# Nanobody replacements against a DUF2007 domain-containing protein

The target is a DUF2007 domain-containing protein from Acidobacteriota bacterium.

Target sequence: MAKVDIEAFWGKEVTRVYIAGKLGEAKQVESTLTENGIDYAVEVEPFVTLILGILPSEYAGAGFYVLSEQAALARSILLAAGFTAGIEVDCHG

Starting nanobody, numbered sequentially along the chain: QVQLVESGGGSVQAGGSLRLSCAASGVSGSINRMGWFRQAPGKQREFVAAIKWFTGNTYYADSVKGRFTITRDNAKNTMYLQMDSLKPEDTAVYYCNARILDLGDRLYYYWGQGTQVTVSS

Predicted complex (target, then binder):
């Protein structure tokens, strides 16, 4: 089983690794994680983007959560599959 | 530091009402979910109700559906549990629980100290 309820991770450290802003993108991320044997949970959550390049707006997105021990692997898999827009980056700068 | 402070517990006769509050302070990231659990003497802690913070979607244990209502005030980082039609079997310590996403995108779970609810027959 690849998709789990986030409560299945109770008591374990989990990390958000991707935010998908569109349903189609979210479905593709789900398929990619499933095909690579990564258990994940999906939560609807806010994300902020710029309208017209200058106006912040908050939208509903699909946040993808995995066990923290798998976070680097999950990010690597998603990057290799071409998912870059919603990757939660390890560096801040 | 994240702290959860419960209030509103007390004693009431069966059929009565109580309103619990839980205020979260010290949150640097974002609240993902808050909820209530309870534990009666000699029993395991059990789920009561939860609210997903962004959507407002609510979830209830079957034993409290129709009698308890969970709500939130986003501006105050506070959730509430309105408990109506209380029964003696609702007697327990009620614990606030929060699932909070930190700035590093890790989820952490926090517990309050508990507040006693006693329902007399």
């Amino acid at each position: 089983m690849a998709k789990v309820d986030i409560e299945a991770f109770w008591g374990k450290e989990v990390t958000r690794v991707y935010i998908a802003g569109k349903l189609g993108e979210a479905k593709q991320v789900e398929s990619t994680l499933t095909e690579n044997g990564i258990d994940y949970a999906v939560e609807v959550e806010p994300f902020v983007t710029l309208i017209l390049g200058i106006l912040p707006s908050e939208y509903a997105g699909a946040g993808f959560y995995v066990l923290s021990e798998q976070a680097a692997l999950a990010r690597s898999i998603l990057l290799a599959a071409g998912f870059t827009a919603g990757i939660e980056v390890d560096c801040h700068g | 530091q994240v702290q959860l402070v419960e209030s509103g517990g007390g004693s009431v006769q069966a059929g009565g009402s109580l309103r619990l509050s839980c205020a979260a302070s010290g949150v640097s990231g974002s609240i993902n979910r808050m909820g209530w659990f309870r534990q009666a003497p000699g029993k395991q802690r059990e789920f009561v109700a939860a609210i997903k913070w962004f959507t407002g979607n609510t979830y209830y244990a079957d034993s409290v559906k129709g009698r308890f209502t969970i709500t939130r005030d986003n501006a105050k980082n506070t959730m509430y549990l309105q408990m109506d039609s209380l029964k003696p079997e609702d007697t327990a310590v009620y614990y606030c629980n929060a699932r909070i996403l930190d700035l590093g995108d890790r989820l952490y779970y926090y517990w309050g100290q508990g507040t006693q609810v006693t329902v007399s027959s």

All structures here are computed models, and the binding outcomes are predictions drawn from them, not measurements.

## Trial 1: K52S/F54Y/Y109E

The starting nanobody is the first reference. In its CDR2, K52 forms a salt bridge with target E43, and F54 rests on target V44, E45, P46 and A60. In CDR3, Y109 lies against target W10.

The model estimates that K52S/F54Y/Y109E diminishes binding, so the reference stays. The variant has no dependable placement on the target. Losing the lysine's charge pair may contribute, but the three effects cannot be separated.

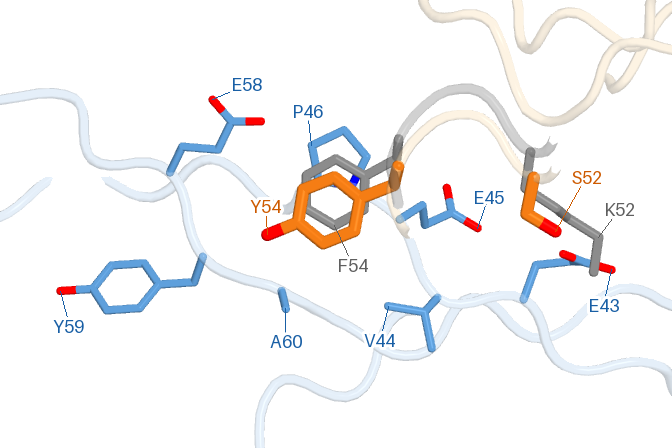
F54Y and K52S beside target E43, V44, E45 and P46, with old side chains gray, new ones orange and target residues blue. Throughout, dashed lines are the polar contacts of just the one model drawn; the text follows the consensus of the predictions, so the two can differ.

## Trial 2: L107N/Y108L/Y109N

All three replacements fall in CDR3. L107 nestles against target I6, V14 and Y65 and shares a backbone hydrogen bond with V14. Y108 has no consistent contact, and Y109 covers target W10.

Against the reference, this variant likely loses on binding and is set aside. Its position is uncertain; plausibly, a polar asparagine is a poor match for the hydrophobic patch under L107.

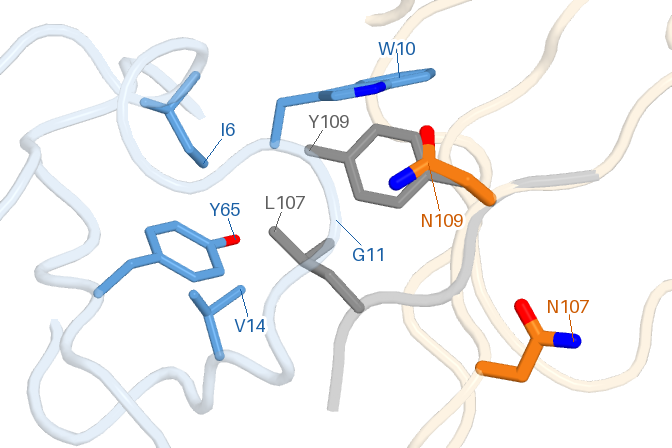
L107N and Y109N overlaid on the reference pose, with target I6, W10, V14 and Y65.

## Trial 3: N32R/F54Y/Y59I

N32 in CDR1 only grazes target E43 and Y65. In CDR2, F54 covers the target strand around V44 and P46, while Y59 makes no lasting contact.

The predicted verdict on N32R/F54Y/Y59I is destabilizing for binding, and the reference is unchanged. No reliable complex emerges, and the old contacts do not explain the loss.

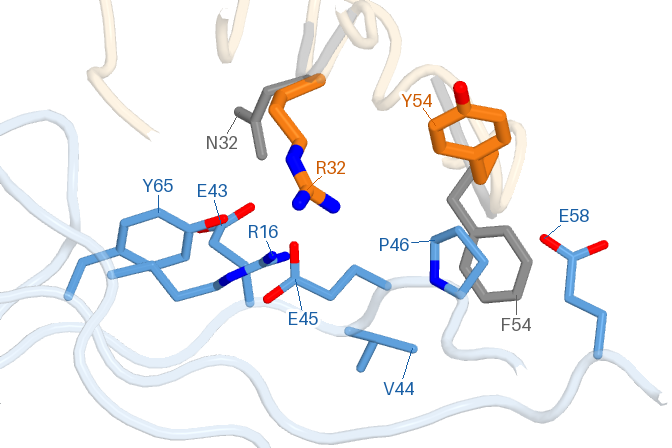
F54Y and N32R overlaid on the reference pose, near target E43, V44, E45 and P46.

## Trial 4: T55N/R106F/L107M

T55 in CDR2 leans on target V44. In CDR3, R106 pairs with target E13, and L107 occupies the hydrophobic patch of target I6, V14 and Y65.

The model estimates weaker binding, so these replacements are dropped. It cannot place the variant with confidence. Phenylalanine cannot keep the salt bridge, and flexible methionine may fit the patch less well than branched leucine.

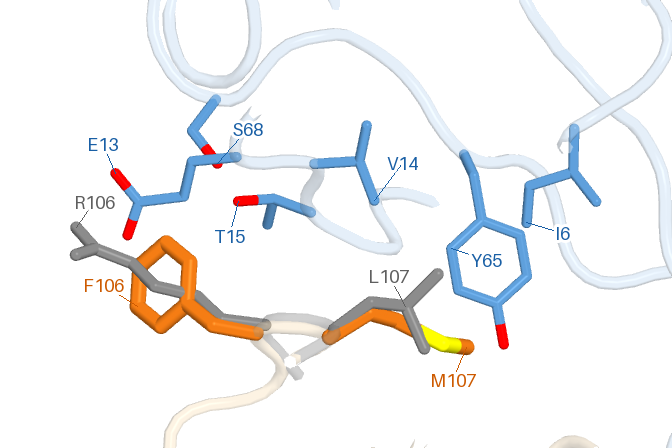
R106F and L107M overlaid on the reference pose, with target I6, E13, V14 and Y65.

## Trial 5: N32R/Y59I/Y109E

These replacements span all three CDRs. N32 sits at the margin of target E43 and Y65, Y59 has no steady partner, and Y109 rests on target W10.

Against the reference, N32R/Y59I/Y109E likely wins on binding and becomes the new reference. R32 reaches target E45 and forms a salt bridge, despite the like charge of target R16 nearby. E109 keeps the W10 contact and adds a hydrogen bond to the backbone of target G11. I59 just brushes target D5 and E7.

Neighboring contacts shift too. Binder R33 settles on target I6 and E7 and gains a salt bridge with E43. Binder K52 loses its bridge to E43, R99 loses its bridge to E7, and L101 eases off target R16. The new polar contacts probably drive the gain, though each replacement has also appeared in a losing combination.

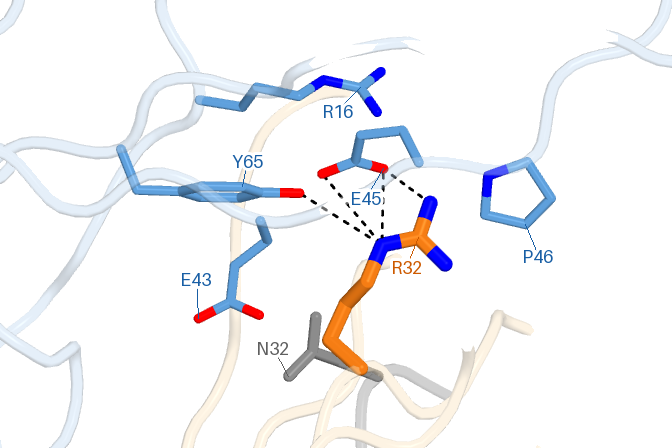
N32R among target R16, E43, E45 and Y65.

## Trial 6: F54Y/R99T/L101I

F54 now rests on target V44 and P46. In CDR3, R99 hydrogen-bonds to the backbone of target F9 and K12 and lies against V14, while L101 skims target R16, E45 and Y65.

The predicted verdict is strongly destabilizing, and the reference holds. The binding mode is unresolved. Threonine is probably too short to reach the backbone groups that arginine engages.

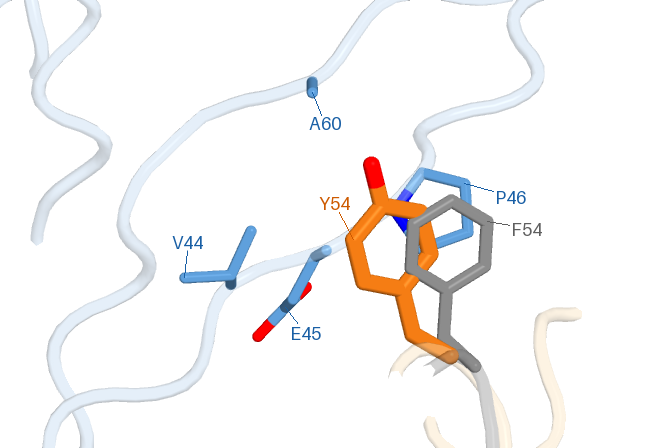
F54Y beside target V44, E45, P46 and A60.

## Trial 7: G104L/D105N/L107F

This trial alters the CDR3 stretch that runs along a target strand. G104 lightly touches target R16. D105 lies against target T15 and R16, shares a backbone hydrogen bond with R16, and pairs with target R75, with the like-charged D90 close by. L107 fills its hydrophobic patch.

The model estimates that these replacements greatly diminish binding, and they are discarded. No convincing arrangement appears. Asparagine removes the charge facing R75, and the two bulkier side chains may disturb the backbone pairing.

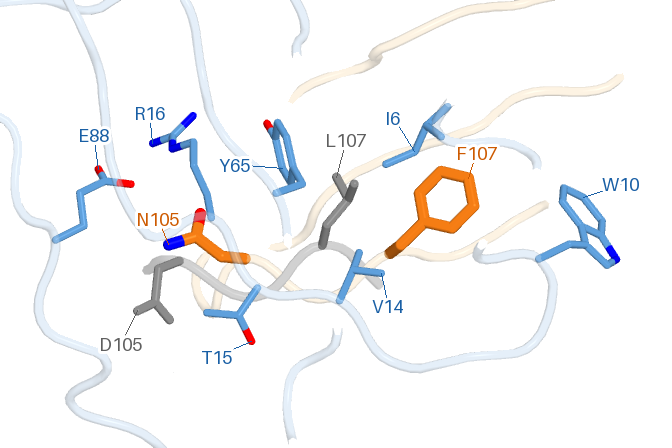
D105N and L107F with target I6, V14, T15, R16 and Y65.

## Trial 8: K52H/D105W/R106Q

K52 makes only glancing contact with target E43 in this reference. D105 bridges to target R75, while R106 pairs with target E13, hydrogen-bonds to T15 and leans on H92.

Against the reference, the variant likely loses on binding by a wide margin and is not kept. Its orientation is undetermined. Neutralizing two adjacent charged residues, each with an oppositely charged partner, is a plausible cause.

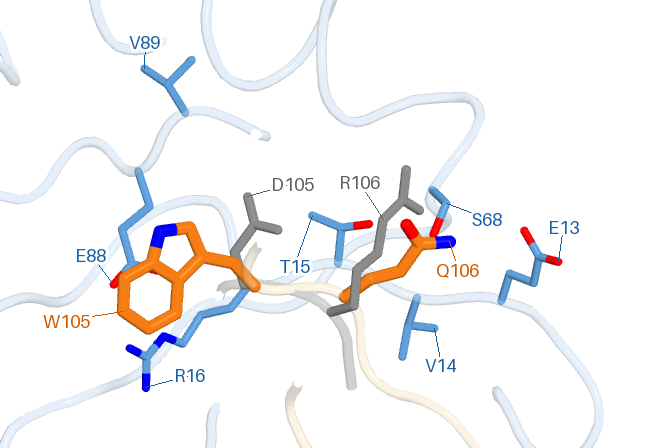
D105W and R106Q near target E13, T15, R16 and S68.

## Trial 9: T55K/R99S/L101Y

T55 touches target V44, R99 reaches the backbone of target F9 and K12, and L101 sits loosely by target R16, E45 and Y65.

The predicted verdict is sharply destabilizing, leaving the reference in place. The model offers no trustworthy complex. Serine, like threonine, lacks arginine's reach, although both attempts also replace L101, so either position could be responsible.

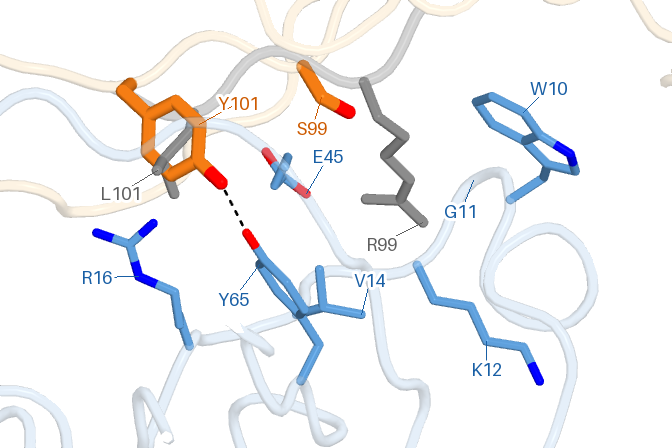
L101Y and R99S with target K12, V14, R16, E45 and Y65.

## Trial 10: R32N/F54V/L107M

R32N restores the starting residue where arginine pairs with target E45. F54 covers target V44 and P46, and L107 contacts target I6, V14 and Y65.

The model estimates much weaker binding, so the reference stays. The variant finds no well-defined position. Giving up the E45 salt bridge while shrinking the aromatic ring to valine probably loosens the hold on that strand.

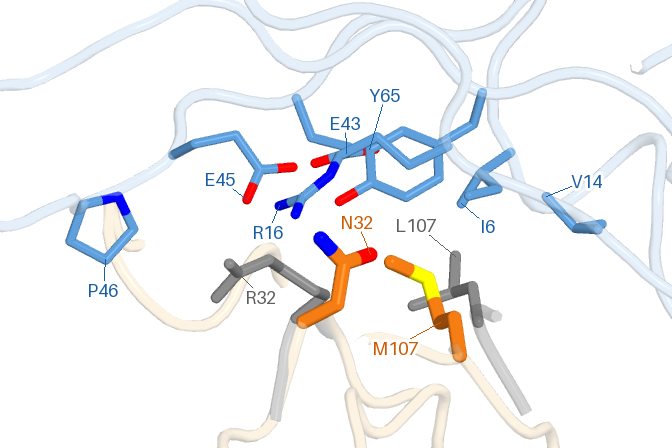
L107M and R32N overlaid on the reference pose, with target I6, V14, E45 and Y65.

## Trial 11: S28T/R33P/I59V

In CDR1, S28 has no regular contact, whereas R33 lies against target I6 and E7 and forms salt bridges with E7 and E43. I59 in CDR2 skirts target D5 and E7.

Against the reference, S28T/R33P/I59V likely wins on binding, and all three replacements carry forward. P33 only brushes I6 and E7, and neither T28 nor V59 has a steady partner. Binder K52 takes over the salt bridges with E7 and E43, while R106 loses its bonds to target E13 and T15.

The lysine apparently compensates for the missing arginine, and proline may stiffen CDR1. The contacts alone do not account for the improvement.

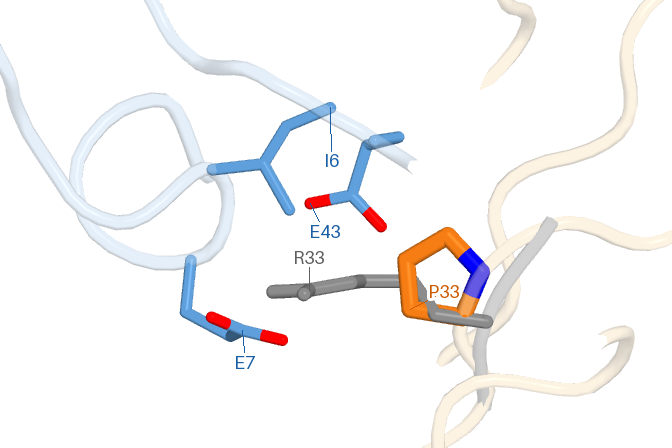
R33P beside target I6, E7 and E43.

## Trial 12: R32N/D105N/L107M

R32 pairs with target E45 and now also hydrogen-bonds to Y65. D105 pairs with target R75, and L107 sits between target I6, V14 and Y65.

The predicted verdict is heavily destabilizing, and the variant is dropped. Its placement is unreliable. Asparagines can still form hydrogen bonds, but they remove salt bridges from both CDR1 and CDR3, which may explain the loss.

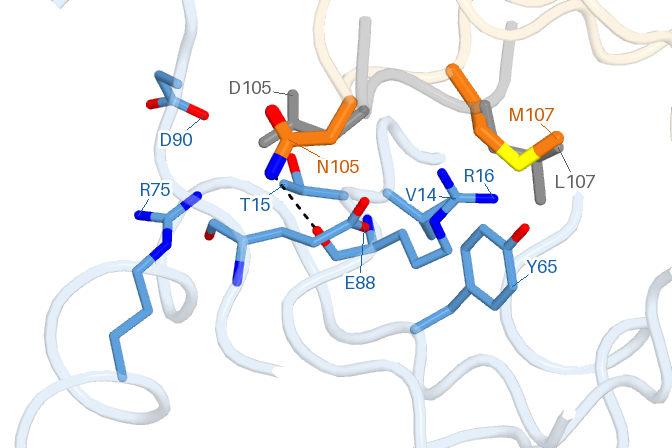
D105N and L107M with target V14, R16, Y65 and R75.

## Trial 13: R32F/F54D/L107M

R32 engages target E45 and Y65, F54 lies across target V44, E45 and P46, and L107 holds the hydrophobic patch.

The model estimates a large drop in binding, so the reference is retained. No clear binding mode results. The chemistry looks mismatched: phenylalanine removes the positive partner of E45, and aspartate brings a negative charge toward that same glutamate.

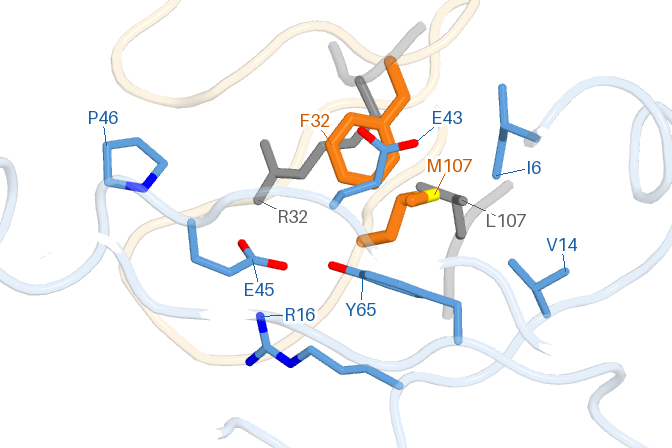
R32F and L107M near target I6, V14, E45 and Y65.

## Trial 14: R99S/D105P/L107N

In CDR3, R99 bonds to the backbone of target F9 and K12. D105 and L107 pair through their own backbones with target R16 and V14, respectively.

Against the reference, this variant likely loses badly on binding and goes no further. The complex is poorly defined. Proline has no backbone NH and may distort the pairing, while the other replacements strip hydrophobic contact from V14.

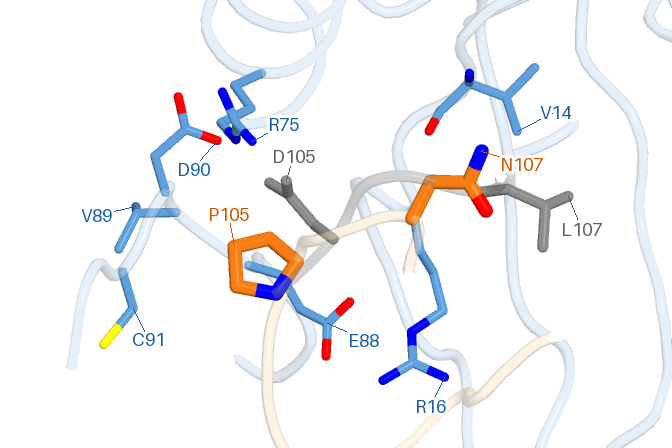
D105P and L107N with target V14, R16 and R75.

## Trial 15: F54I/G104A/D105N

F54 covers target V44, E45 and P46. G104 passes close to target R16, and D105 contacts target T15, R16 and R75.

The predicted verdict is strongly destabilizing, with no change of reference. The model cannot settle on a position. The replacements look conservative, but they remove an aromatic face, glycine's backbone freedom and a salt bridge, any of which could matter.

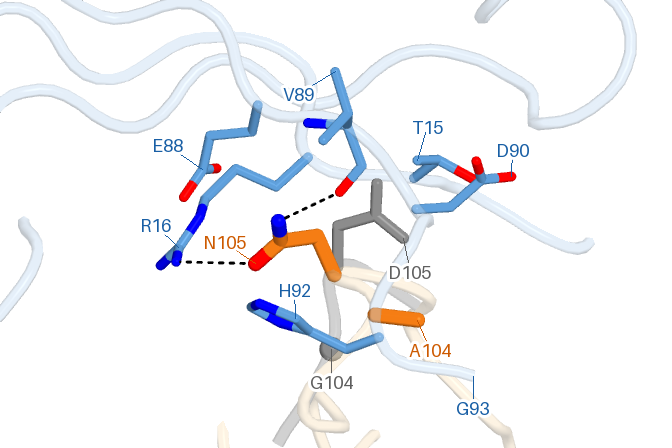
D105N and G104A near target T15, R16, E88 and D90.

## Trial 16: P33Y/L101F/R106E

All three old residues make only light contact: P33 with target I6 and E7, L101 with target R16, E45 and Y65, and R106 with target E13, V14, T15 and S68.

The model estimates that binding falls steeply, and the replacements are rejected. No credible complex forms. Glutamate may be repelled by target E13, and the new rings may crowd the interface.

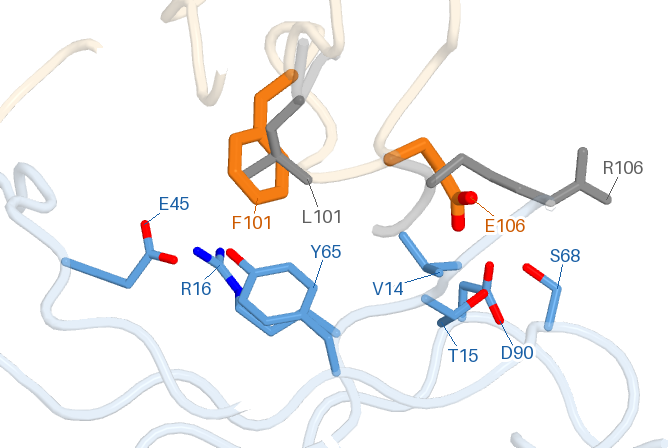
L101F and R106E with target T15, R16, Y65 and S68.

## Trial 17: P33R/K52S/F54Y

P33R returns arginine to a position where proline grazes target I6 and E7. K52 bridges to target E7 and E43, and F54 rests on target V44, E45 and P46.

Against the reference, P33R/K52S/F54Y likely wins on binding by a wide margin and is adopted. R33 again lies against I6 and E7 and forms salt bridges with E7 and E43. S52 hydrogen-bonds to E43, and Y54 keeps the ring's contacts. Binder F37, V59 and L101 gain packing against target E7, D5 and R16, respectively.

Arginine and serine may work well together because they satisfy the glutamates without two positive side chains competing. No replacement earns the credit alone: K52S/F54Y also appears in the predicted loss of trial 1, so its value seems to depend on the surrounding residues.

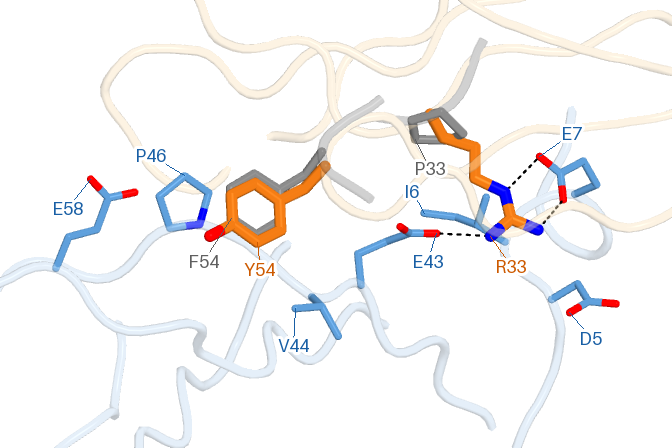
F54Y and P33R with target I6, E7, E43, V44 and P46.

## The resulting design

The trial 17 variant is the best overall. It carries S28T/N32R/K52S/F54Y/Y59V/Y109E, has a confidently modeled interface, and is predicted to bind far better than the start.

Final sequence: QVQLVESGGGSVQAGGSLRLSCAASGVTGSIRRMGWFRQAPGKQREFVAAISWYTGNTVYADSVKGRFTITRDNAKNTMYLQMDSLKPEDTAVYYCNARILDLGDRLYEYWGQGTQVTVSS

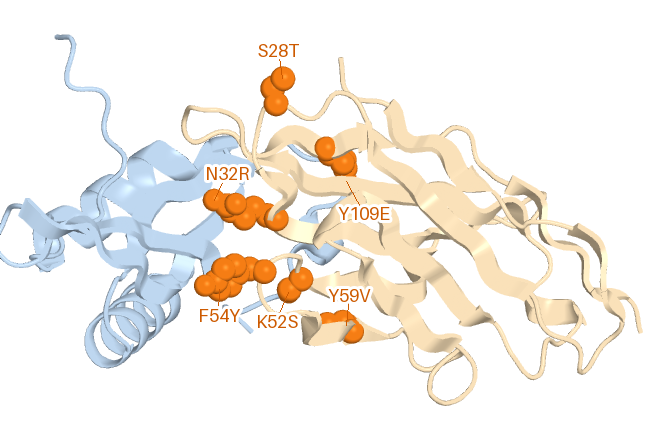
The whole final complex, with the target pale blue, the binder pale orange and side chains that differ from the start as orange spheres.

## What the predictions favor

Since every trial combines replacements, these preferences are inferences.

The predictions favor a CDR3 paired backbone to backbone with target V14 and R16. Leucine at binder 107 suits the I6/V14/Y65 patch, aspartate at 105 meets target R75, and arginine at 106 meets E13. A long arginine at 99 reaches the backbone of target F9 and K12, and leucine at 101 rests on R16.

The target's glutamates favor positive partners: binder R32 for E45, and R33 for E7 and E43, supported by a small hydrogen-bonding serine at 52. An aromatic ring at 54 and threonine at 55 cover the target's V44 to P46 stretch. Binder E109 bonds to the target G11 backbone and joins framework F37, R45 and W111 around target W10.

The predictions argue against shortening binder R99, removing the charge at 32, 105 or 106, losing the ring at 54, or replacing L107, even with methionine. Positions 33 and 52 are best considered together, keeping a positive charge available for target E7 and E43.